A glutamate in a surface loop is the most distinctive residue of this site on ArsN2, an arsenic resistance N-acetyltransferase from Xanthomonas. The binder is a nanobody, numbered sequentially along its chain rather than by an antibody scheme. All structures and outcomes here are model predictions, and experiments might show something different.

Target sequence: MDVVISLAQFDPQTEELLQSSGLPTSDLIAGHASRQFLAARRGGLLGTVAVEFHGEHGVLRSLCVAEGHRGDGLGRRLVREAERLAVQREVLALYLLTTTAQDVFAAMGYVQCDRGQVPPLVGASSQFERLCPSSAVCMSKRL

Starting nanobody: DVQLQASGGGSVQAGGSLRLSCVASQNIENFYHLGWYRQVPGSQRERVALIAPYMAVYAGSVEGRFTISRDNAKNSIYLQMNNLKPEDSAVYYCRARDDDSYWGQGTQVTVSS

The predicted pose of the binder on its target:
């Protein structure tokens, strides 16, 4: 039975998965026209990721793989599908903040960037302004 | 200035194949995205395929049937179109994008039932 990654909406299962992993959900409940979730499923939800679109740039956020399903490359698959979605929207670069996954993203071609020097719309996003701690590392990848 | 010359259009029966070519006047490695678009009279130009440094993306209506590719040595972009359908009939334009967009003049594809 294959894992399928497809477009998804933020829902209670996704919220529970993110909260169980300590990831911010407070700004996700109201919805946002420029945010798109992807879900990995094999029957049930195994993982999720979101892209927020800010002009020609995007923010990758809410990457999470369910406990018990980590280590199978599913996180990398979710990121690659998020990159595909971003390329479909002609996004030129993705930005993210991470406290714990810097090496994982570096292996996927992301490089550390100056958090204070991101594009203005990215810097004004909730992730960059208030939801992620100041200790989070900014990383980016040109698509 | 950048010039793009598209070719390879023509008439074909449904189920047939065509390969479109687009030659750039300068190094295509300098562009962020390269793509093929199509337009029928009275409609807006729609993206068919786009190739970025690490992946290609397709319109849902052509996925599995069309393949975009690039040959940096020939400064060329290609669109292989298989299993063509009458609804694929359009003028096809290539595009190269950096901070600006550059367009080819278009090549007509006509698919008959």
């Amino acid at each position: 039975m294959d894992v399928v990654i497809s477009l998804a909406q933020f829902d209670p299962q996704t919220e529970e998965l993110l909260q169980s992993s300590g990831l911010p959900t407070s700004d996700l409940i109201a919805g946002h026209a420029s945010r798109q979730f992807l879900a990995a499923r094999r029957g049930g939800l195994l993982g999720t990721v979101a892209v927020e679109f800010h002009g020609e740039h995007g923010v990758l956020r809410s990457l999470c793989v369910a406990e018990g399903h980590r280590g199978d490359g599913l996180g990398r698959r979710l990121v690659r599908e998020a990159e595909r979605l971003a390329v479909q929207r002609e996004v030129l670069a993705l930005y993210l903040l991470t406290t714990t996954a810097q090496d994982v993203f570096a292996a996927m071609g992301y490089v550390q960037c100056d958090r204070g020097q991101v594009p203005p719309l990215v810097g004004a996003s909730s992730q960059f302004e208030r939801l992620c701690p100041s200790s989070a590392v900014c990383m980016s990848k040109r698509l | 200035d950048v010039q793009l010359q598209a070719s390879g259009g023509g008439s074909v029966q449904a189920g047939g194949s065509l390969r479109l070519s687009c030659v750039a006047s300068q190094n295509i490695e300098n562009f962020y995205h390269l793509g093929w678009y199509r337009q029928v009279p009275g409609s807006q130009r729609e993206r068919v395929a786009l190739i970025a440094p690490y992946m290609a993306v397709y319109a849902g209506s052509v996925e599995g049937r069309f393949t975009i590719s690039r040959d940096n040595a020939k400064n060329s972009i290609y669109l292989q179109m298989n299993n063509l359908k009458p609804e694929d009939s359009a003028v096809y334009y290539c595009r190269a994008r950096d901070d600006d967009s550059y367009w080819g003049q278009g090549t007509q594809v006509t698919v008959s039932s």

That glutamate is E90. In the starting design, the binder's R47, R95 and R97 form salt bridges with it, Y37 donates a hydrogen bond, and H33 and L50 pack against it. Nearby, CDR2 lies along the target helix bearing E83, R84, V87 and Q88 and reaches the target's K141 and L143.

## Candidate A52L

Does A52L in CDR2 help or hurt? Prediction: It hurts badly.

The binder's A52 rests its methyl group against the target's V87. With leucine, no reliable binding pose emerges. Leucine suits a valine neighbor chemically, so the likely problem is room. The starting design remains the current lead.

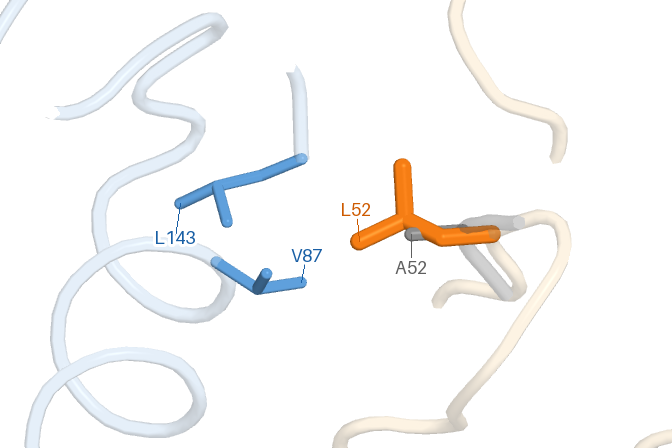
A52L is overlaid on the earlier pose near target V87 and L143, with the old side chain gray, the new one orange and target residues blue. In every panel, a dashed line is a polar contact in that particular model; a bond that most other predictions lack is treated as absent in the text.

## Candidate H33L, L50F, A52V, Y54V

With H33L, L50F, A52V and Y54V together, is binding tighter, looser or the same? Prediction: Much looser.

In the current lead, H33 and L50 lie against the target's E90, A52 against V87 and Y54 against K141. H33 also hydrogen-bonds to the backbone of target L143, which a leucine side chain cannot do. The candidate has no dependable pose, and the blame cannot be assigned to one mutation.

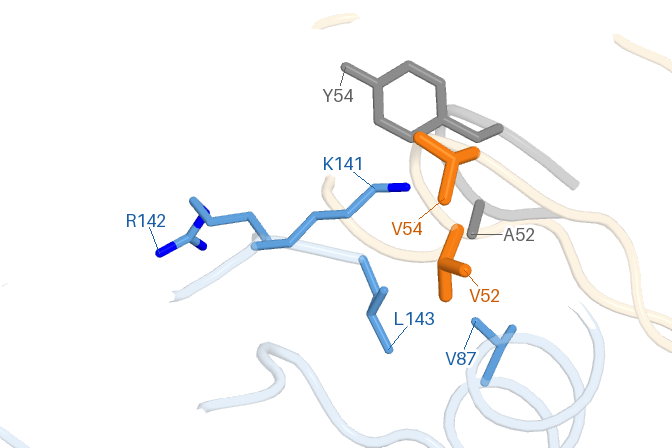
Y54V and A52V are overlaid on the earlier pose near target V87, K141, R142 and L143.

## Candidate Y32P

Is binding diminished by Y32P in CDR1? Prediction: No, it is enhanced.

The binder's tyrosine touches the target's L92 and R142, while proline keeps only L92. Elsewhere, the binder's D99 comes close to the like-charged target E56. These contacts do not explain the gain, though proline may stiffen CDR1 in a useful shape. This candidate becomes the current lead.

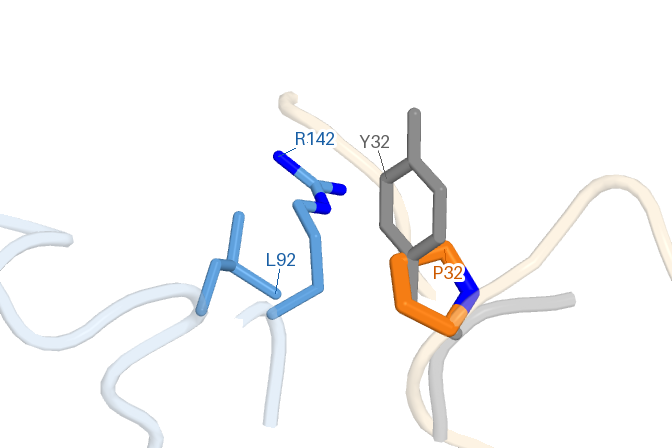
Y32P is shown with target L92 and R142.

## Candidate R95S

Does R95S in CDR3 weaken binding? Prediction: Yes, severely.

The binder's R95 forms a salt bridge with the target's E90. Serine is short and uncharged, and the complex no longer has a well-defined arrangement, probably because that pairing is lost.

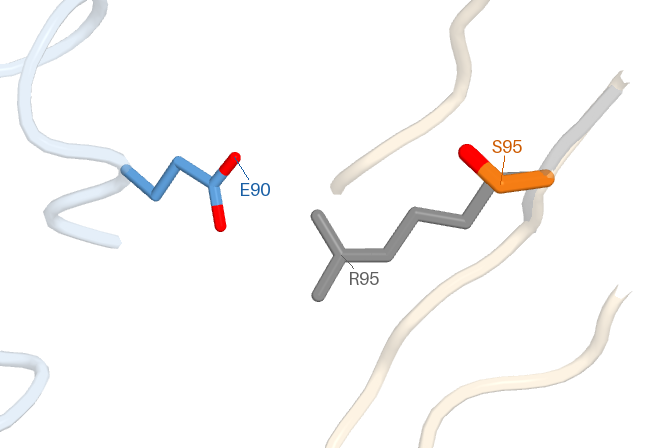
R95S is overlaid on the earlier pose beside target E90.

## Candidate R97W

Which way does R97W in CDR3 move binding? Prediction: Sharply downward.

In the current lead, R97 forms a salt bridge with the target's E56, hydrogen-bonds to the E90 backbone and lies against L92. Tryptophan could in principle cover a leucine, but it lacks arginine's charge and flexibility. No convincing pose results.

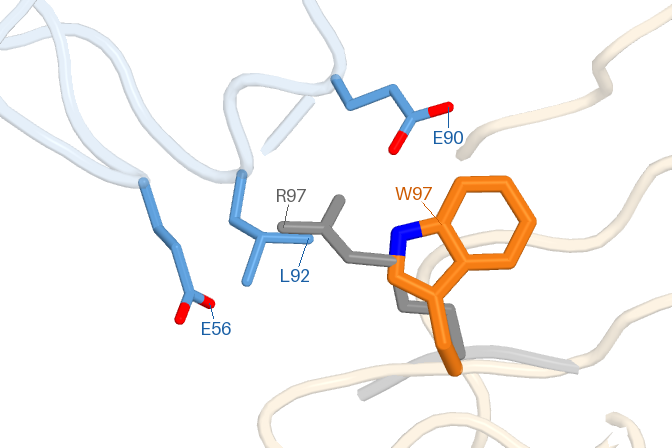
R97W is overlaid on the earlier pose near target E56, E90 and L92.

## Candidate R97H

The R97H variant binds better than the current lead: agree or disagree? Prediction: Disagree; it binds far worse.

Histidine can donate a hydrogen bond, but it is shorter than arginine and mostly neutral. It probably cannot span the target's E56, E90 and L92, and its pose is uncertain. Since a smaller ring also fares poorly, bulk alone seems unlikely to explain the tryptophan result.

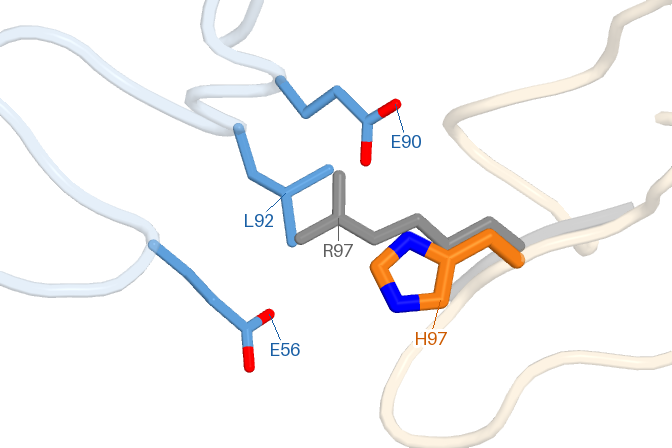
R97H is overlaid on the earlier pose near target E56, E90 and L92.

## Candidate P53Y, M55H, A56E, V57R

Do the CDR2 mutations P53Y, M55H, A56E and V57R help or hurt? Prediction: They hurt greatly.

In the current lead, P53 meets the target's L143, M55 covers E83, R84 and V87, A56 grazes R84, and V57 sits on V87 and Q88. The candidate cannot be placed reliably. Polar side chains over V87, or an arginine near R84, may be unwelcome, but the mutations are not separated.

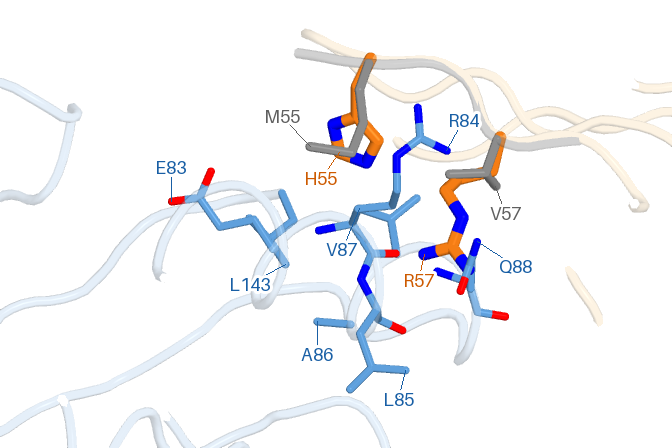
M55H and V57R are overlaid on the earlier pose near target E83, R84, V87, Q88 and L143.

## Candidate R97Y

Is binding with R97Y tighter, looser or the same? Prediction: Far looser.

Tyrosine offers length and a hydroxyl, yet gives no trustworthy pose. Like tryptophan and histidine, it replaces a flexible, positive side chain with a rigid ring, which seems a poor match for the target's acidic E56 and E90.

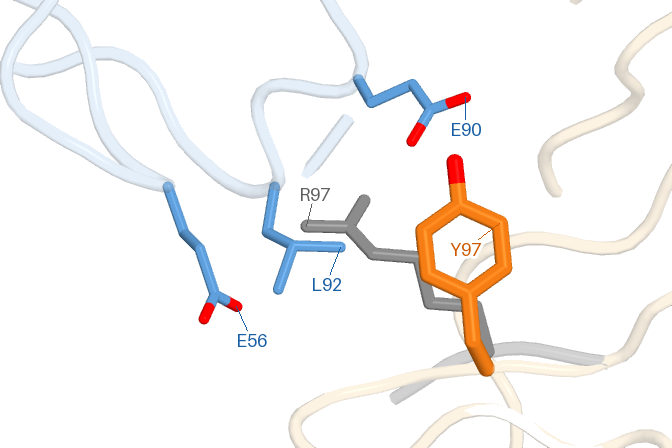
R97Y is overlaid on the earlier pose near target E56, E90 and L92.

## Candidate R95I, R97Y, D98E, D99N

Is binding diminished by R95I, R97Y, D98E and D99N in CDR3? Prediction: Yes, greatly.

The binder gives up R95's salt bridge to the target's E90 and R97's to E56. D98 only brushes target L92, and D99N removes a negative charge near E56. The pose is unresolved. R97Y alone is already very damaging in the model, so this says little about positions 98 and 99.

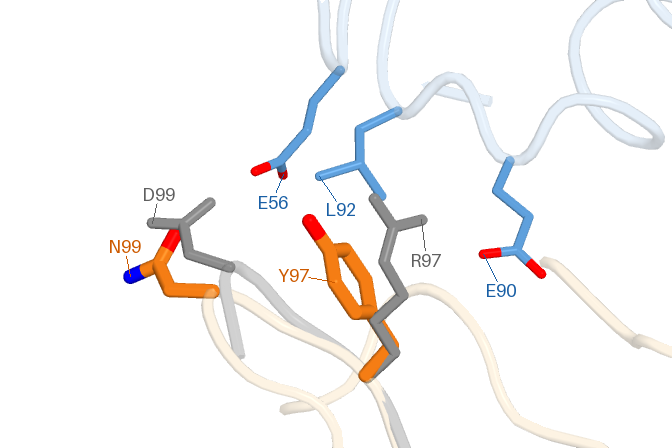
R97Y and D99N are overlaid on the earlier pose near target E56, E90 and L92.

## Candidate D99Y

Does D99Y weaken binding? Prediction: No, it strengthens it.

The binder's aspartate sits near the target's E56, where like charges repel. Tyrosine instead packs against target E56, H57 and L92 and hydrogen-bonds to H57. The binder's R97 loses its salt bridge to E56, but relieved repulsion and new packing apparently outweigh that. This is now the current lead.

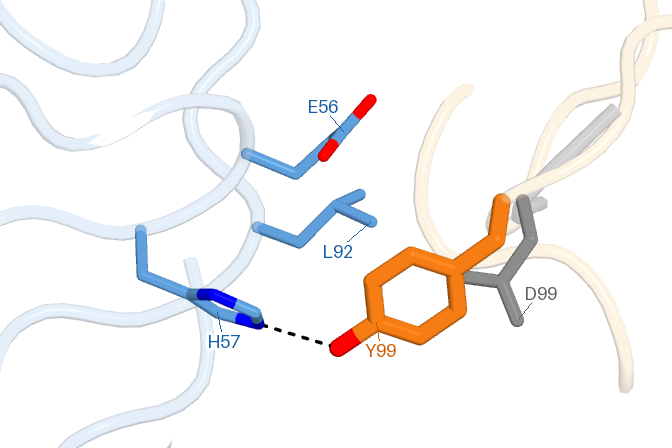
D99Y is shown with target E56, H57 and L92.

## Candidate R95N

In which direction does R95N shift binding? Prediction: Steeply downward.

Asparagine can form hydrogen bonds, but it cannot replace the salt bridge to the target's E90, and no clear pose appears. Together with the serine result, this suggests that position 95 needs charge and reach beyond simple polarity.

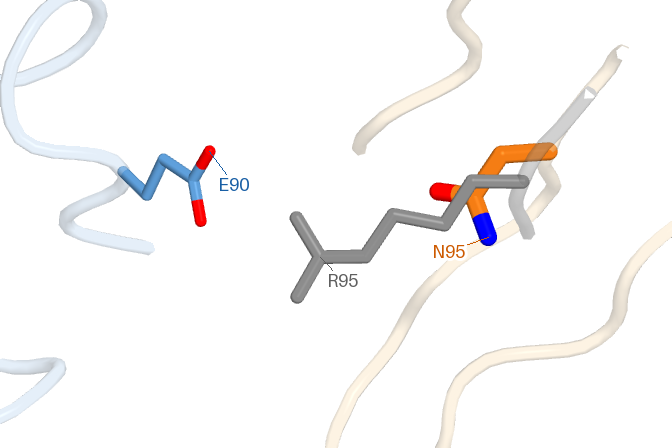
R95N is overlaid on the earlier pose beside target E90.

## Candidate P53I, A56E, V57L, Y99S

Combining P53I, A56E, V57L and Y99S improves on the current lead: agree or disagree? Prediction: Agree, it binds better.

I53 keeps proline's contact with the target's L143, adds R142 and forms a backbone-to-backbone hydrogen bond with L143, plausibly because isoleucine has the backbone NH that proline lacks. L57 retains target V87 and Q88 and extends to R84. E56 of the binder, like the alanine before it, only skims R84.

S99 trades tyrosine's contacts for a hydrogen bond to the target's E56. Meanwhile, the binder's R97 settles against E90 and L50 loses its packing there. No single mutation can claim the gain, and all are carried into the current lead.

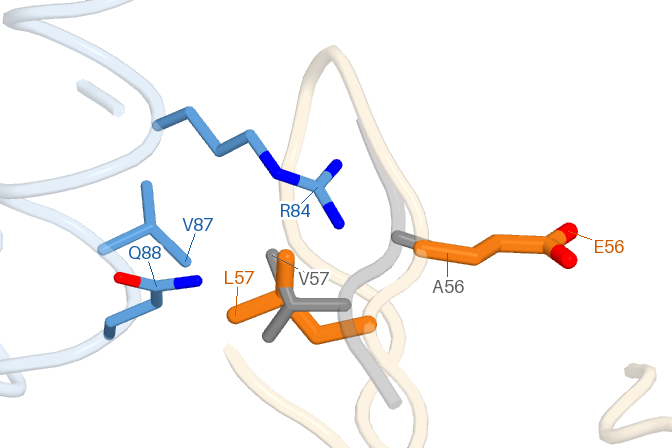
V57L and A56E are shown with target R84, V87 and Q88.

## Candidate L50I, Y54I, M55R, L57V

Do L50I, Y54I, M55R and L57V help or hurt? Prediction: They hurt.

Position 50 stays at the fringe of the interface. I54 exchanges the target's K141 for E83, V87 and L143, including a backbone hydrogen bond to L143. R55 loses methionine's contacts with E83 and V87 and brings positive charge close to the target's R84. V57 no longer reaches R84, and the binder's P32 slips off L92. Repulsion and thinner packing are plausible causes, though neither is isolated.

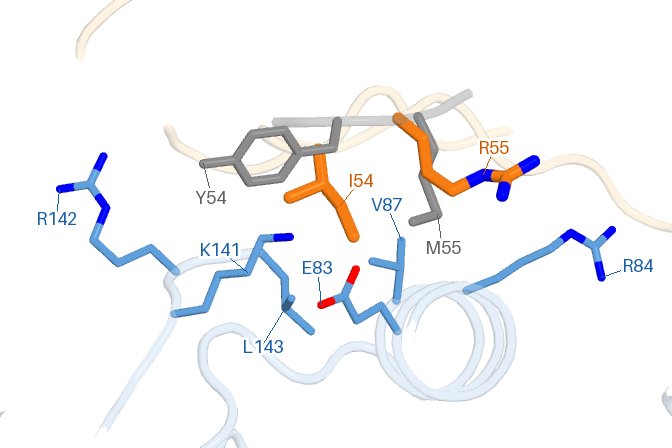
Y54I and M55R are shown with target E83, R84, V87, K141, R142 and L143.

## Candidate Y54N

Does Y54N make binding tighter, looser or the same? Prediction: About the same.

Tyrosine leans on the target's K141, whereas asparagine hydrogen-bonds to the R142 backbone. One modest contact appears to substitute for another, and the current lead keeps Y54.

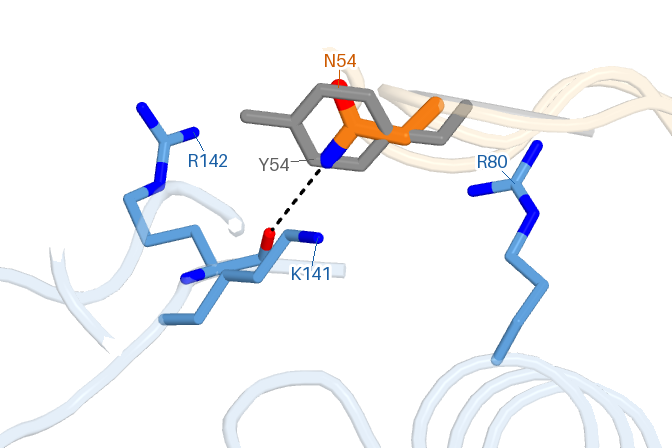
Y54N is shown with target R80, K141 and R142.

## Candidate P32Y

Is binding diminished by P32Y? Prediction: Yes, it is diminished.

Tyrosine keeps the contact with the target's L92 and regains R142, so contacts alone do not account for the loss. Proline is favored in both backgrounds, which fits the idea that loop shape matters here. P32 stays.

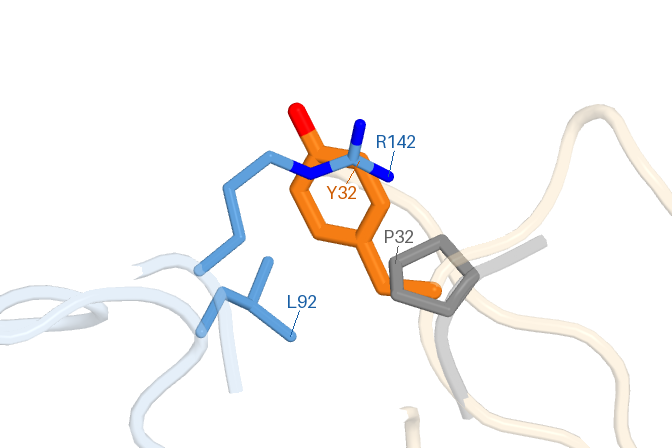
P32Y is shown with target L92 and R142.

## What the target wants

The best design carries Y32P, P53I, A56E, V57L and D99S. Its modelled interface is well defined, and it is predicted to bind far better than the start.

Best design: DVQLQASGGGSVQAGGSLRLSCVASQNIENFPHLGWYRQVPGSQRERVALIAIYMELYAGSVEGRFTISRDNAKNSIYLQMNNLKPEDSAVYYCRARDSDSYWGQGTQVTVSS

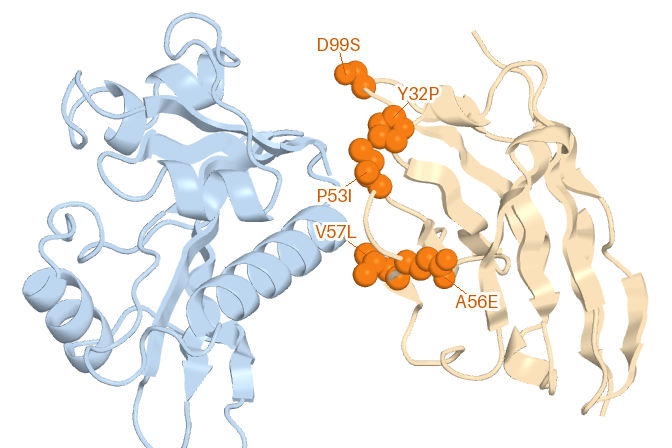
The whole final complex shows the target in pale blue, the binder in pale orange and side chains that differ from the start as orange spheres.

The predictions favor surrounding the target's E90 with positive charge and hydrogen-bond donors. The binder's R95 supplies a salt bridge, and R97 holds the E90 backbone while packing on E90 and L92. Framework Y37 and R47 also engage E90 but are never varied, and H33, which links E90, L92 and L143, is changed only alongside other residues.

Along the target helix, the predictions favor a small A52 against V87. The best design adds nonpolar M55 and L57 there, and I53 against L143, although these are tested only in groups. Position 32 prefers proline to tyrosine, position 54 accepts tyrosine or asparagine, and position 99 does well with uncharged, hydroxyl-bearing tyrosine or serine.

The predictions argue against neutral replacements at 95, rings at 97 and extra bulk at 52. More tentatively, they discourage like charges: an acid near the target's E56 or an arginine near its R84.